Side-chain swaps in a minibinder against a bacterial Nudix hydrolase domain-containing protein

This site on a bacterial Nudix hydrolase domain-containing protein posed a problem of mixed chemistry. An exposed strand offered backbone hydrogen bonds, while the nearby loops and helices scattered hydrophobic side chains among charges of both signs. A binder had to cover the greasy patches while accommodating the polar groups around them. All structures and binding effects described here were predicted by computation, and none was measured at the bench.

Target sequence: MTESKEQEVKIKNCDNKSVGMLIWKDDKLLLIERMKFPFGFAVPAGHVDDHGSFEDAAKEEVQEEVGFEVTNLKLITEGRKENICRRPGGSWHYWKIYQVETKGEIKRSEDETKQAGWFSIDQIRVLTQRTKKYLNGEIPEKKWQESPGLEPVWLEWFNELNIL

Starting minibinder, 91 residues: MKINLSGGIKVIRTVRARFSNGDIKELPVVEFKGKTYYVVVEEPPGKPYYLVALLDLKGDPNSAVKVPPEATDEEKNKKATEKFLPYLERQ

Predicted structure:
């Protein structure tokens, strides 16, 4: 029973702003496997939230998720996607996608990533095919969460960026 | 939509929630294997779906599912259970 004197809980809405960071090494792209919904492989990414600017968020998310220091950012593209996050109000996001130069070694966030590593274009194409099957309803949710392809929004971005 | 999940996911109470956009809603609290979560149901404007989301008590993102607005509550809850249960079993 909730009495009138209980503290109300505070829930953070989606700010509808996201960053994604392309980090290349020897023709391979850095991907993480997301720990939480939406499941799948993705570039380091996140909401802008309270990080300040999109650029501040990009730097902080790279550091947080994979441990790299960002030495240069270049905006590659931006735009709205109808991707869903789990936060209230999160049925769409305005994205800025950066090409990022870094230094350091991968030190993934164990809380936010199941794995992180360098993926070749051929490996990404395999992940893409799995995502297409998932979106067609051919992969049960349990199997998807155990062994996903690309997070669906990254299928869209990689196509637009001519990575696939 | 009245939340009535299955598979061992039980609604145990409701709480009053204040959202950062100023909204105030009563949210179901569900329990699975001793852990509790909030359930948030949304009707995104202009979208052909309701969105059912599962949040942990820290507000960290967990899981969400699109459900057809025309489906019965039973059908919506079955779809939500199917989406949430694999995630909850891995926690």
């Amino acid at each position: 029973m909730t009495e009138s004197k209980e503290q109300e809980v505070k829930i953070k809405n989606c700010d509808n702003k996201s960053v994604g960071m392309l980090i290349w090494k020897d023709d391979k792209l850095l991907l993480i496997e997301r720990m939480k919904f939406p499941f799948g492989f993705a570039v380091p990414a996140g909401h802008v939230d309270d990080h300040g600017s999109f650029e501040d968020a990009a730097k902080e998310e790279v550091q947080e998720e994979v441990g790299f220091e960002v030495t240069n950012l270049k905006l590659i593209t931006e735009g709205r996607k109808e991707n869903i996050c789990r936060r209230p109000g999160g049925s769409w996001h305005y994205w800025k996608i950066y090409q990022v130069e870094t230094k350091g070694e991968i030190k993934r966030s164990e809380d936010e990533t199941k794995q992180a590593g360098w993926f070749s274009i051929d490996q990404i194409r395999v992940l893409t095919q799995r995502t297409k099957k998932y979106l067609n309803g051919e992969i049960p949710e349990k199997k998807w969460q155990e062994s996903p392809g690309l997070e669906p929004v990254w299928l869209e971005w990689f196509n637009e960026l001519n990575i696939l | 939509m009245k939340i009535n999940l299955s598979g061992g996911i039980k609604v145990i109470r409701t709480v009053r929630a204040r959202f950062s956009n100023g909204d105030i809603k009563e949210l179901p609290v569900v329990e699975f294997k001793g852990k509790t979560y909030y359930v948030v149901v949304e009707e995104p404007p202009g979208k052909p779906y309701y969105l059912v989301a599962l949040l942990d008590l820290k507000g960290d993102p967990n899981s969400a599912v699109k459900v057809p607005p025309e489906a019965t509550d039973e059908e919506k809850n079955k779809k939500a259970t199917e989406k949430f249960l694999p995630y909850l079993e891995r926690q």

At the start, the binder's first strand paired with target V9 and I11. Its other strands and loops met the target loop from E82 to S91, and its helix reached target E141, K142 and E146. Each round was built on the baseline, the best design so far, and compared with it.

1. The swaps A17->V and Y49->F together ranked far worse than the starting design and were dropped. Binder A17, on the first strand, had only grazed target V9 and I11, while loop residue Y49 had rested on target I84. The variant could not be placed reliably on the target. A branched valine may have crowded the paired strands, but its effect could not be separated from the loss of the tyrosine hydroxyl.

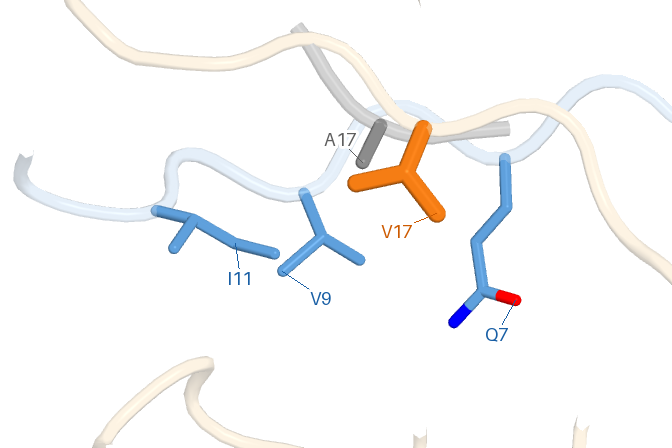
A17->V near target Q7, V9 and I11, with the old side chain in gray, the new one in orange and target residues in blue. The close-ups each come from a single predicted structure, whose polar contacts are dashed; some don't hold up in repeat predictions, and the text doesn't count them.

2. With L55->H, predicted binding was stronger, and the variant became the baseline. Both leucine and histidine at this fourth-strand position lay against target I11. Histidine brought a flat, more polar ring, but the unchanged contact did not explain the gain.

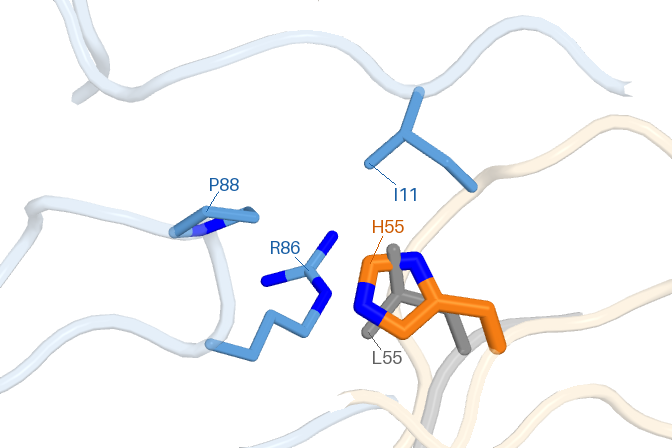
L55->H with target I11, R86 and P88.

3. Y38->K with A53->V was computed to be highly unfavorable and was discarded. Binder Y38, on the third strand, had covered target V9, and A53, on the fourth, had just brushed target R86. No dependable model of the complex emerged. Replacing an aromatic ring with a charge beside a valine could have been costly, as could the extra bulk at position 53.

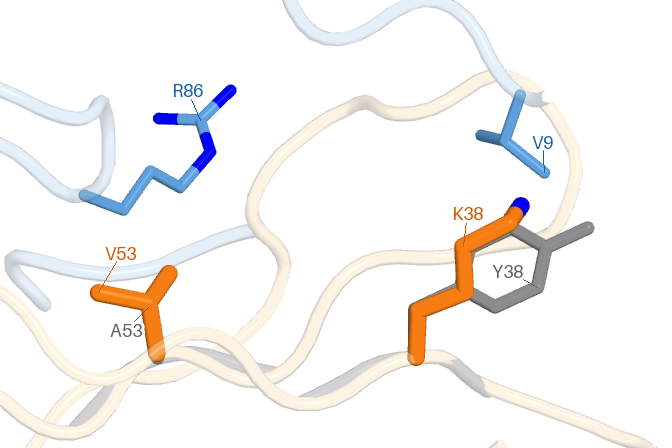
Y38->K and A53->V, overlaid on the earlier design's pose, with target V9 and R86.

4. E42->V had a large negative predicted effect, so the baseline stood. From the third strand, binder E42 had leaned on target P88 and hydrogen-bonded to the backbone of target G89. Valine is shorter and has no side-chain acceptor, so loss of that bond was a plausible cause, although the variant's binding position was too uncertain to inspect.

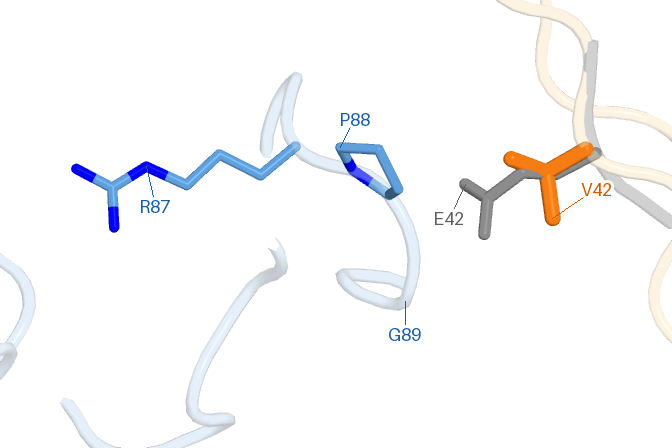
E42->V, superimposed on the earlier design's pose, with target R87, P88 and G89.

5. V15->R and P61->V ranked better as a pair, and both were carried forward. On the first strand, binder R15 kept the contact with target V9, reached target E6 and hydrogen-bonded to the backbone of target Q7. Loop residue V61 still touched target R86 and R87, added target F37 and formed a backbone-to-backbone hydrogen bond with R86. Elsewhere, binder D60 gained a salt bridge to target R86 and binder H55 met target P88, while binder L27, Y49 and K83 lost contact with target I11, I84 and F37, respectively. Arginine's reach may have helped, as may valine's backbone NH, which proline lacks, but neither swap was tested alone.

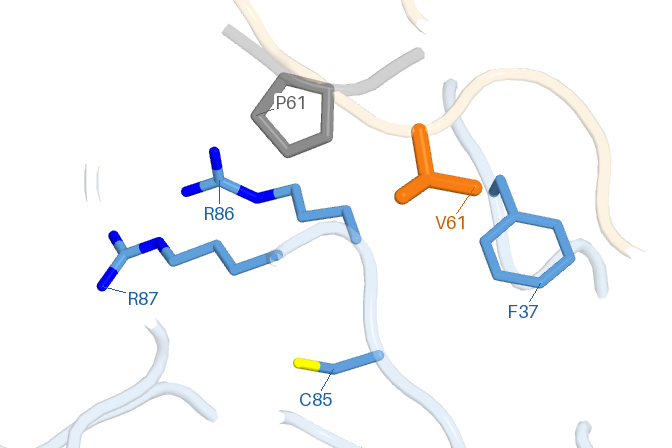
P61->V with target F37, C85, R86 and R87.

6. Predicted binding was weaker after K66->M, which was not kept. Both side chains touched target I84 from the fifth strand. Methionine might have seemed the more natural partner for isoleucine, and the contacts left the loss unexplained.

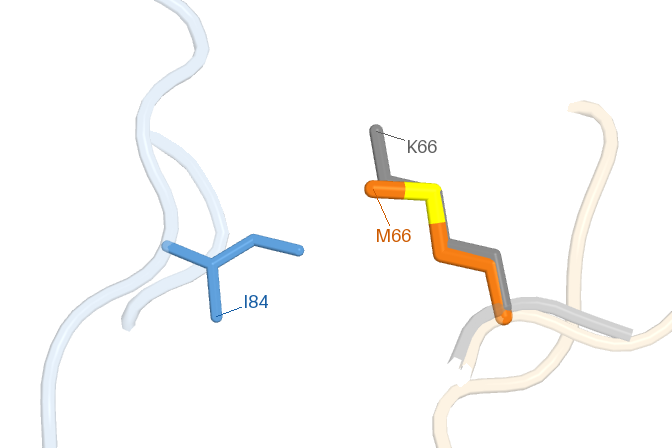
K66->M beside target I84.

7. D60->F was computed to be favorable and entered the baseline. This binder loop position gave up its salt bridge to target R86 and instead laid a ring against target R86 and R87. Arginine offers an aliphatic stem and a flat guanidinium face as well as a charge, and covering such surfaces was apparently worth more here than the ion pair.

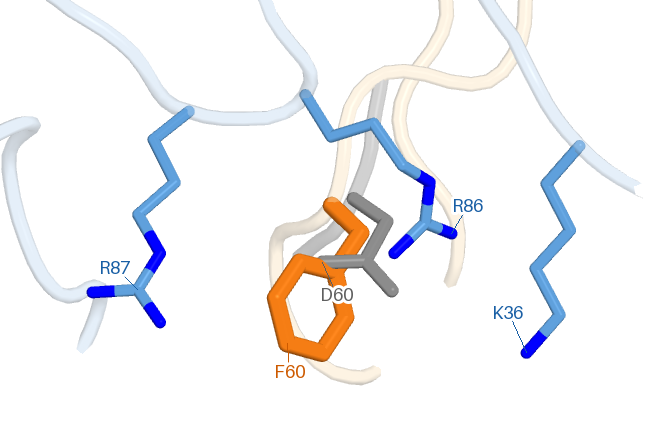
D60->F with target K36, R86 and R87.

8. The first-strand swaps R13->Y and R16->Y made predicted binding much weaker and were rejected. The two binder arginines had formed salt bridges with target E6 and E8, respectively. Y13 found no lasting partner, and Y16 only skimmed target V9, without the former backbone hydrogen bond. Binder A17 and S20 picked up contacts along the target strand, while binder F60 lost target R87. Removing positive charges from beside an acidic stretch probably hurt, though each swap's share was unknown.

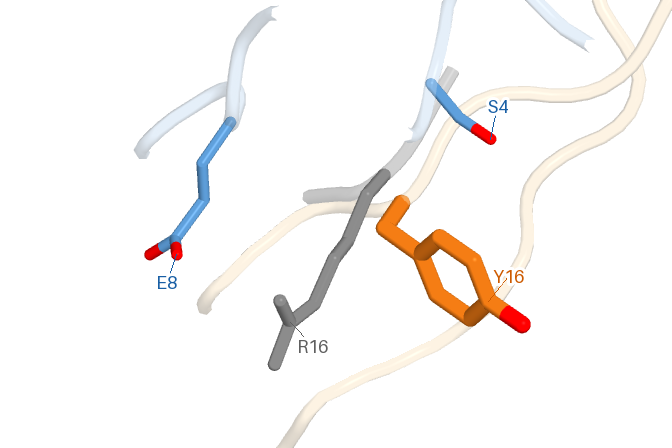
R16->Y with target S4 and E8.

9. Combining A17->V with F19->Y ranked far worse, leaving the baseline in place. On the first strand, binder V17 pressed against target I11, and Y19 added target N13 to the I11 and P88 contacts of phenylalanine. However, binder R15 lost its bond to target Q7, and binder Y38 and E42 no longer lay against target V9 and P88. Added bulk may have shifted the strand pairing. Valine at position 17 had now appeared in two large losses, though never alone.

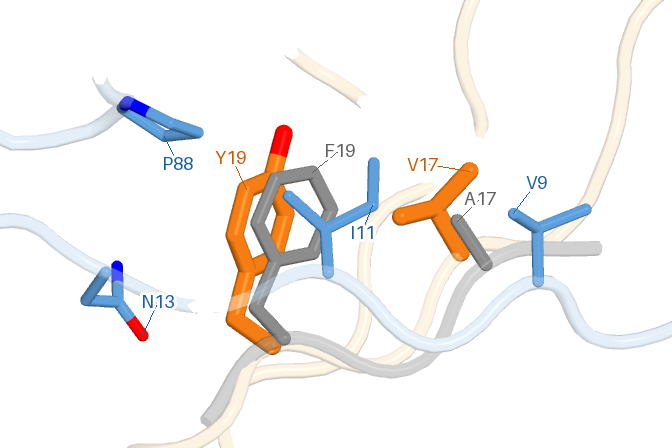
F19->Y and A17->V with target V9, I11, N13 and P88.

10. For E42->Y, the predicted effect was strongly negative, and glutamate stayed. Where binder E42 had engaged target P88 and the G89 backbone, the tyrosine variant yielded no trustworthy bound arrangement. Since a small branched residue and a large aromatic one had both fared badly, the position seemed to depend on glutamate's shape and hydrogen-bonding carboxylate.

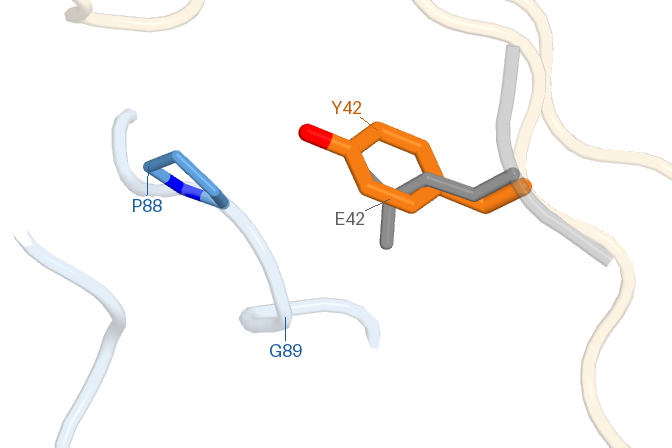
E42->Y with target P88 and G89.

11. H55->L together with Y87->W strengthened predicted binding and gave a new baseline. The restored binder leucine touched target I11, whereas histidine had by then moved to target P88. On the binder helix, tryptophan took over tyrosine's contact with target F39. Binder N62 gained a hydrogen bond to target R86, and binder K66 left target I84. The larger ring may have covered F39 better, but leucine might also have suited an interface that had changed since round 2, so the credit belonged to the pair.

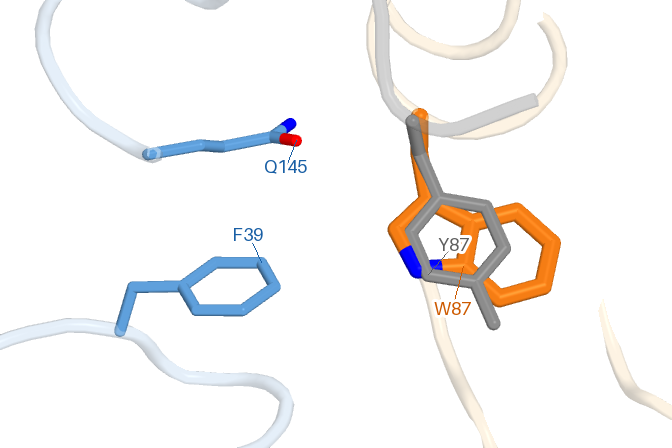
Y87->W with target F39 and Q145.

12. L55->R plus F60->L was computed to be unfavorable and was set aside. Binder R55 traded target I11 for target P88 and a hydrogen bond to the R86 backbone, while binder L60 stayed against R86. Binder R13 and R15 gained salt bridges to target E6, but binder D56 and N62 lost their polar links to target R86, and binder V61 lost target R87. Uncovering I11 or disturbing the network around R86 could have outweighed the new bonds.

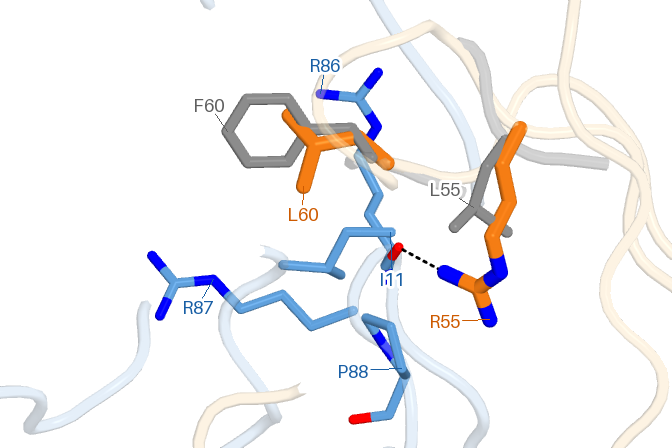
L55->R and F60->L with target I11, R86, R87 and P88.

13. R18->I left predicted binding about the same and was not adopted. This first-strand position lost its salt bridge to target E8, but still touched that residue and kept its backbone hydrogen bonds with target V9 and I11. Binder R90 also met target Q145. Isoleucine suits strands, and the backbone pairing appeared to matter more here than the charge.

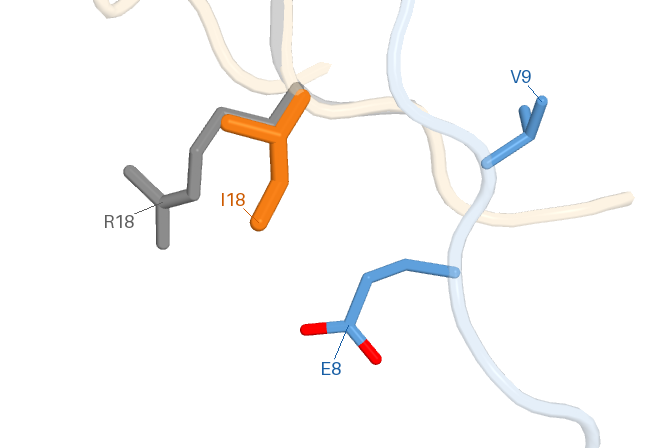
R18->I with target E8 and V9.

14. The variant carrying R16->K and R90->N ranked worse and was dropped. Binder K16 preserved the strand pairing with target V9 but not the salt bridge to target E8. On the helix, the shorter, neutral N90 touched target K142 instead of bridging to target E146. Binder Y49 gained hydrogen bonds to target E82 and S91, while binder D56 and N62 let go of target R86 and binder K83 lost its close fit against target E141. The missing ion pairs were a likely cause, with neither swap isolated.

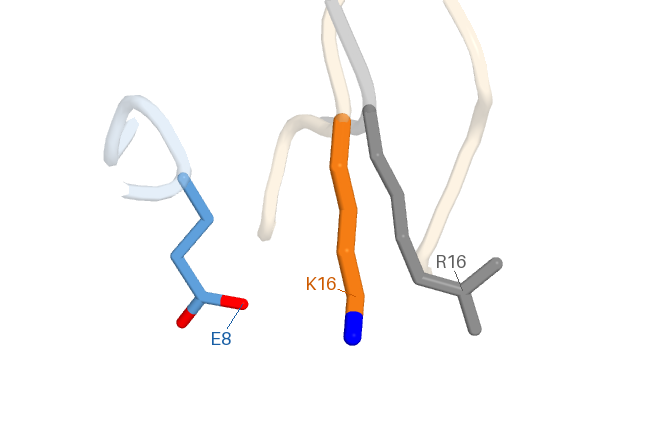
R16->K beside target E8.

15. The predicted effect of K83->Y was roughly neutral, so lysine remained. On the helix, binder K83 had hydrogen-bonded to target Y134 and formed a salt bridge with target E141, whereas tyrosine simply rested against E141. Binder R90 gained a hydrogen bond to target Q145, and binder D56 lost its bridge to target R86. The lysine's polar contacts thus seemed replaceable.

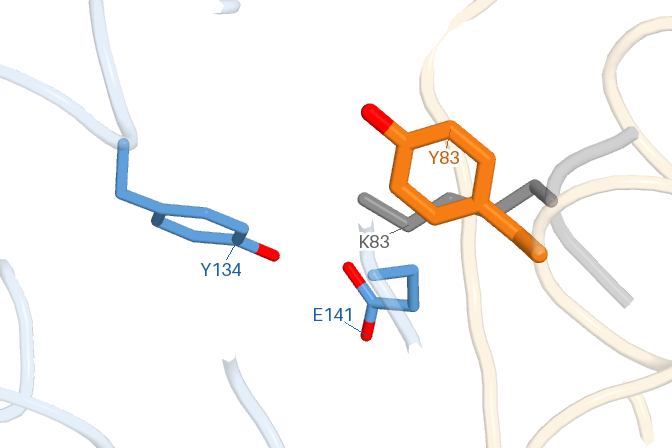
K83->Y with target Y134 and E141.

The best design was the baseline set in round 11. It differed from the start by V15->R, D60->F, P61->V and Y87->W, position 55 having returned to leucine. It ranked far better than the starting design, and its interface was predicted with confidence.

Final sequence: MKINLSGGIKVIRTRRARFSNGDIKELPVVEFKGKTYYVVVEEPPGKPYYLVALLDLKGFVNSAVKVPPEATDEEKNKKATEKFLPWLERQ

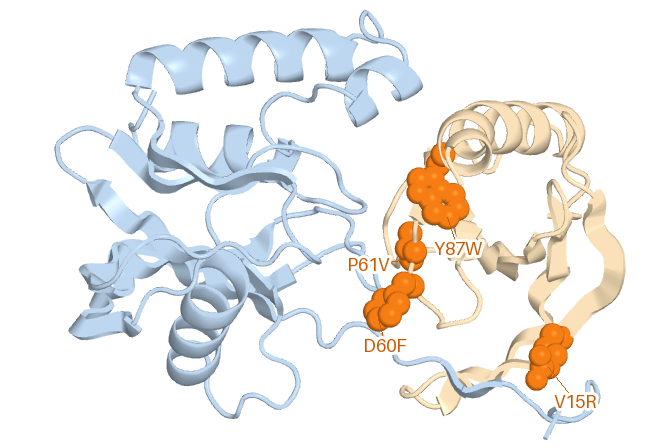
The whole final complex, with the target in pale blue, the binder in pale orange and the side chains that differ from the start as orange spheres.

The predictions favored a binder whose backbone at positions 16, 18 and 20 paired with target V9 and I11, flanked by the aromatic rings of binder F19 and Y38. They preferred glutamate at binder position 42, facing target P88 and G89, and phenylalanine over aspartate at 60, against target R86. On the less direct evidence of paired swaps, they also favored arginines at binder positions 15, 16 and 90 near target acids, valine at 61, and tryptophan at 87 on target F39. Binder position 55 accommodated histidine or leucine, and positions 18 and 83 each tolerated an uncharged replacement. The predictions argued most clearly against replacing binder E42 with valine or tyrosine, and also against methionine at 66. Combinations that enlarged the alanines at 17 or 53, put lysine at 38, or removed the arginines at 13 and 16 were likewise ones to avoid.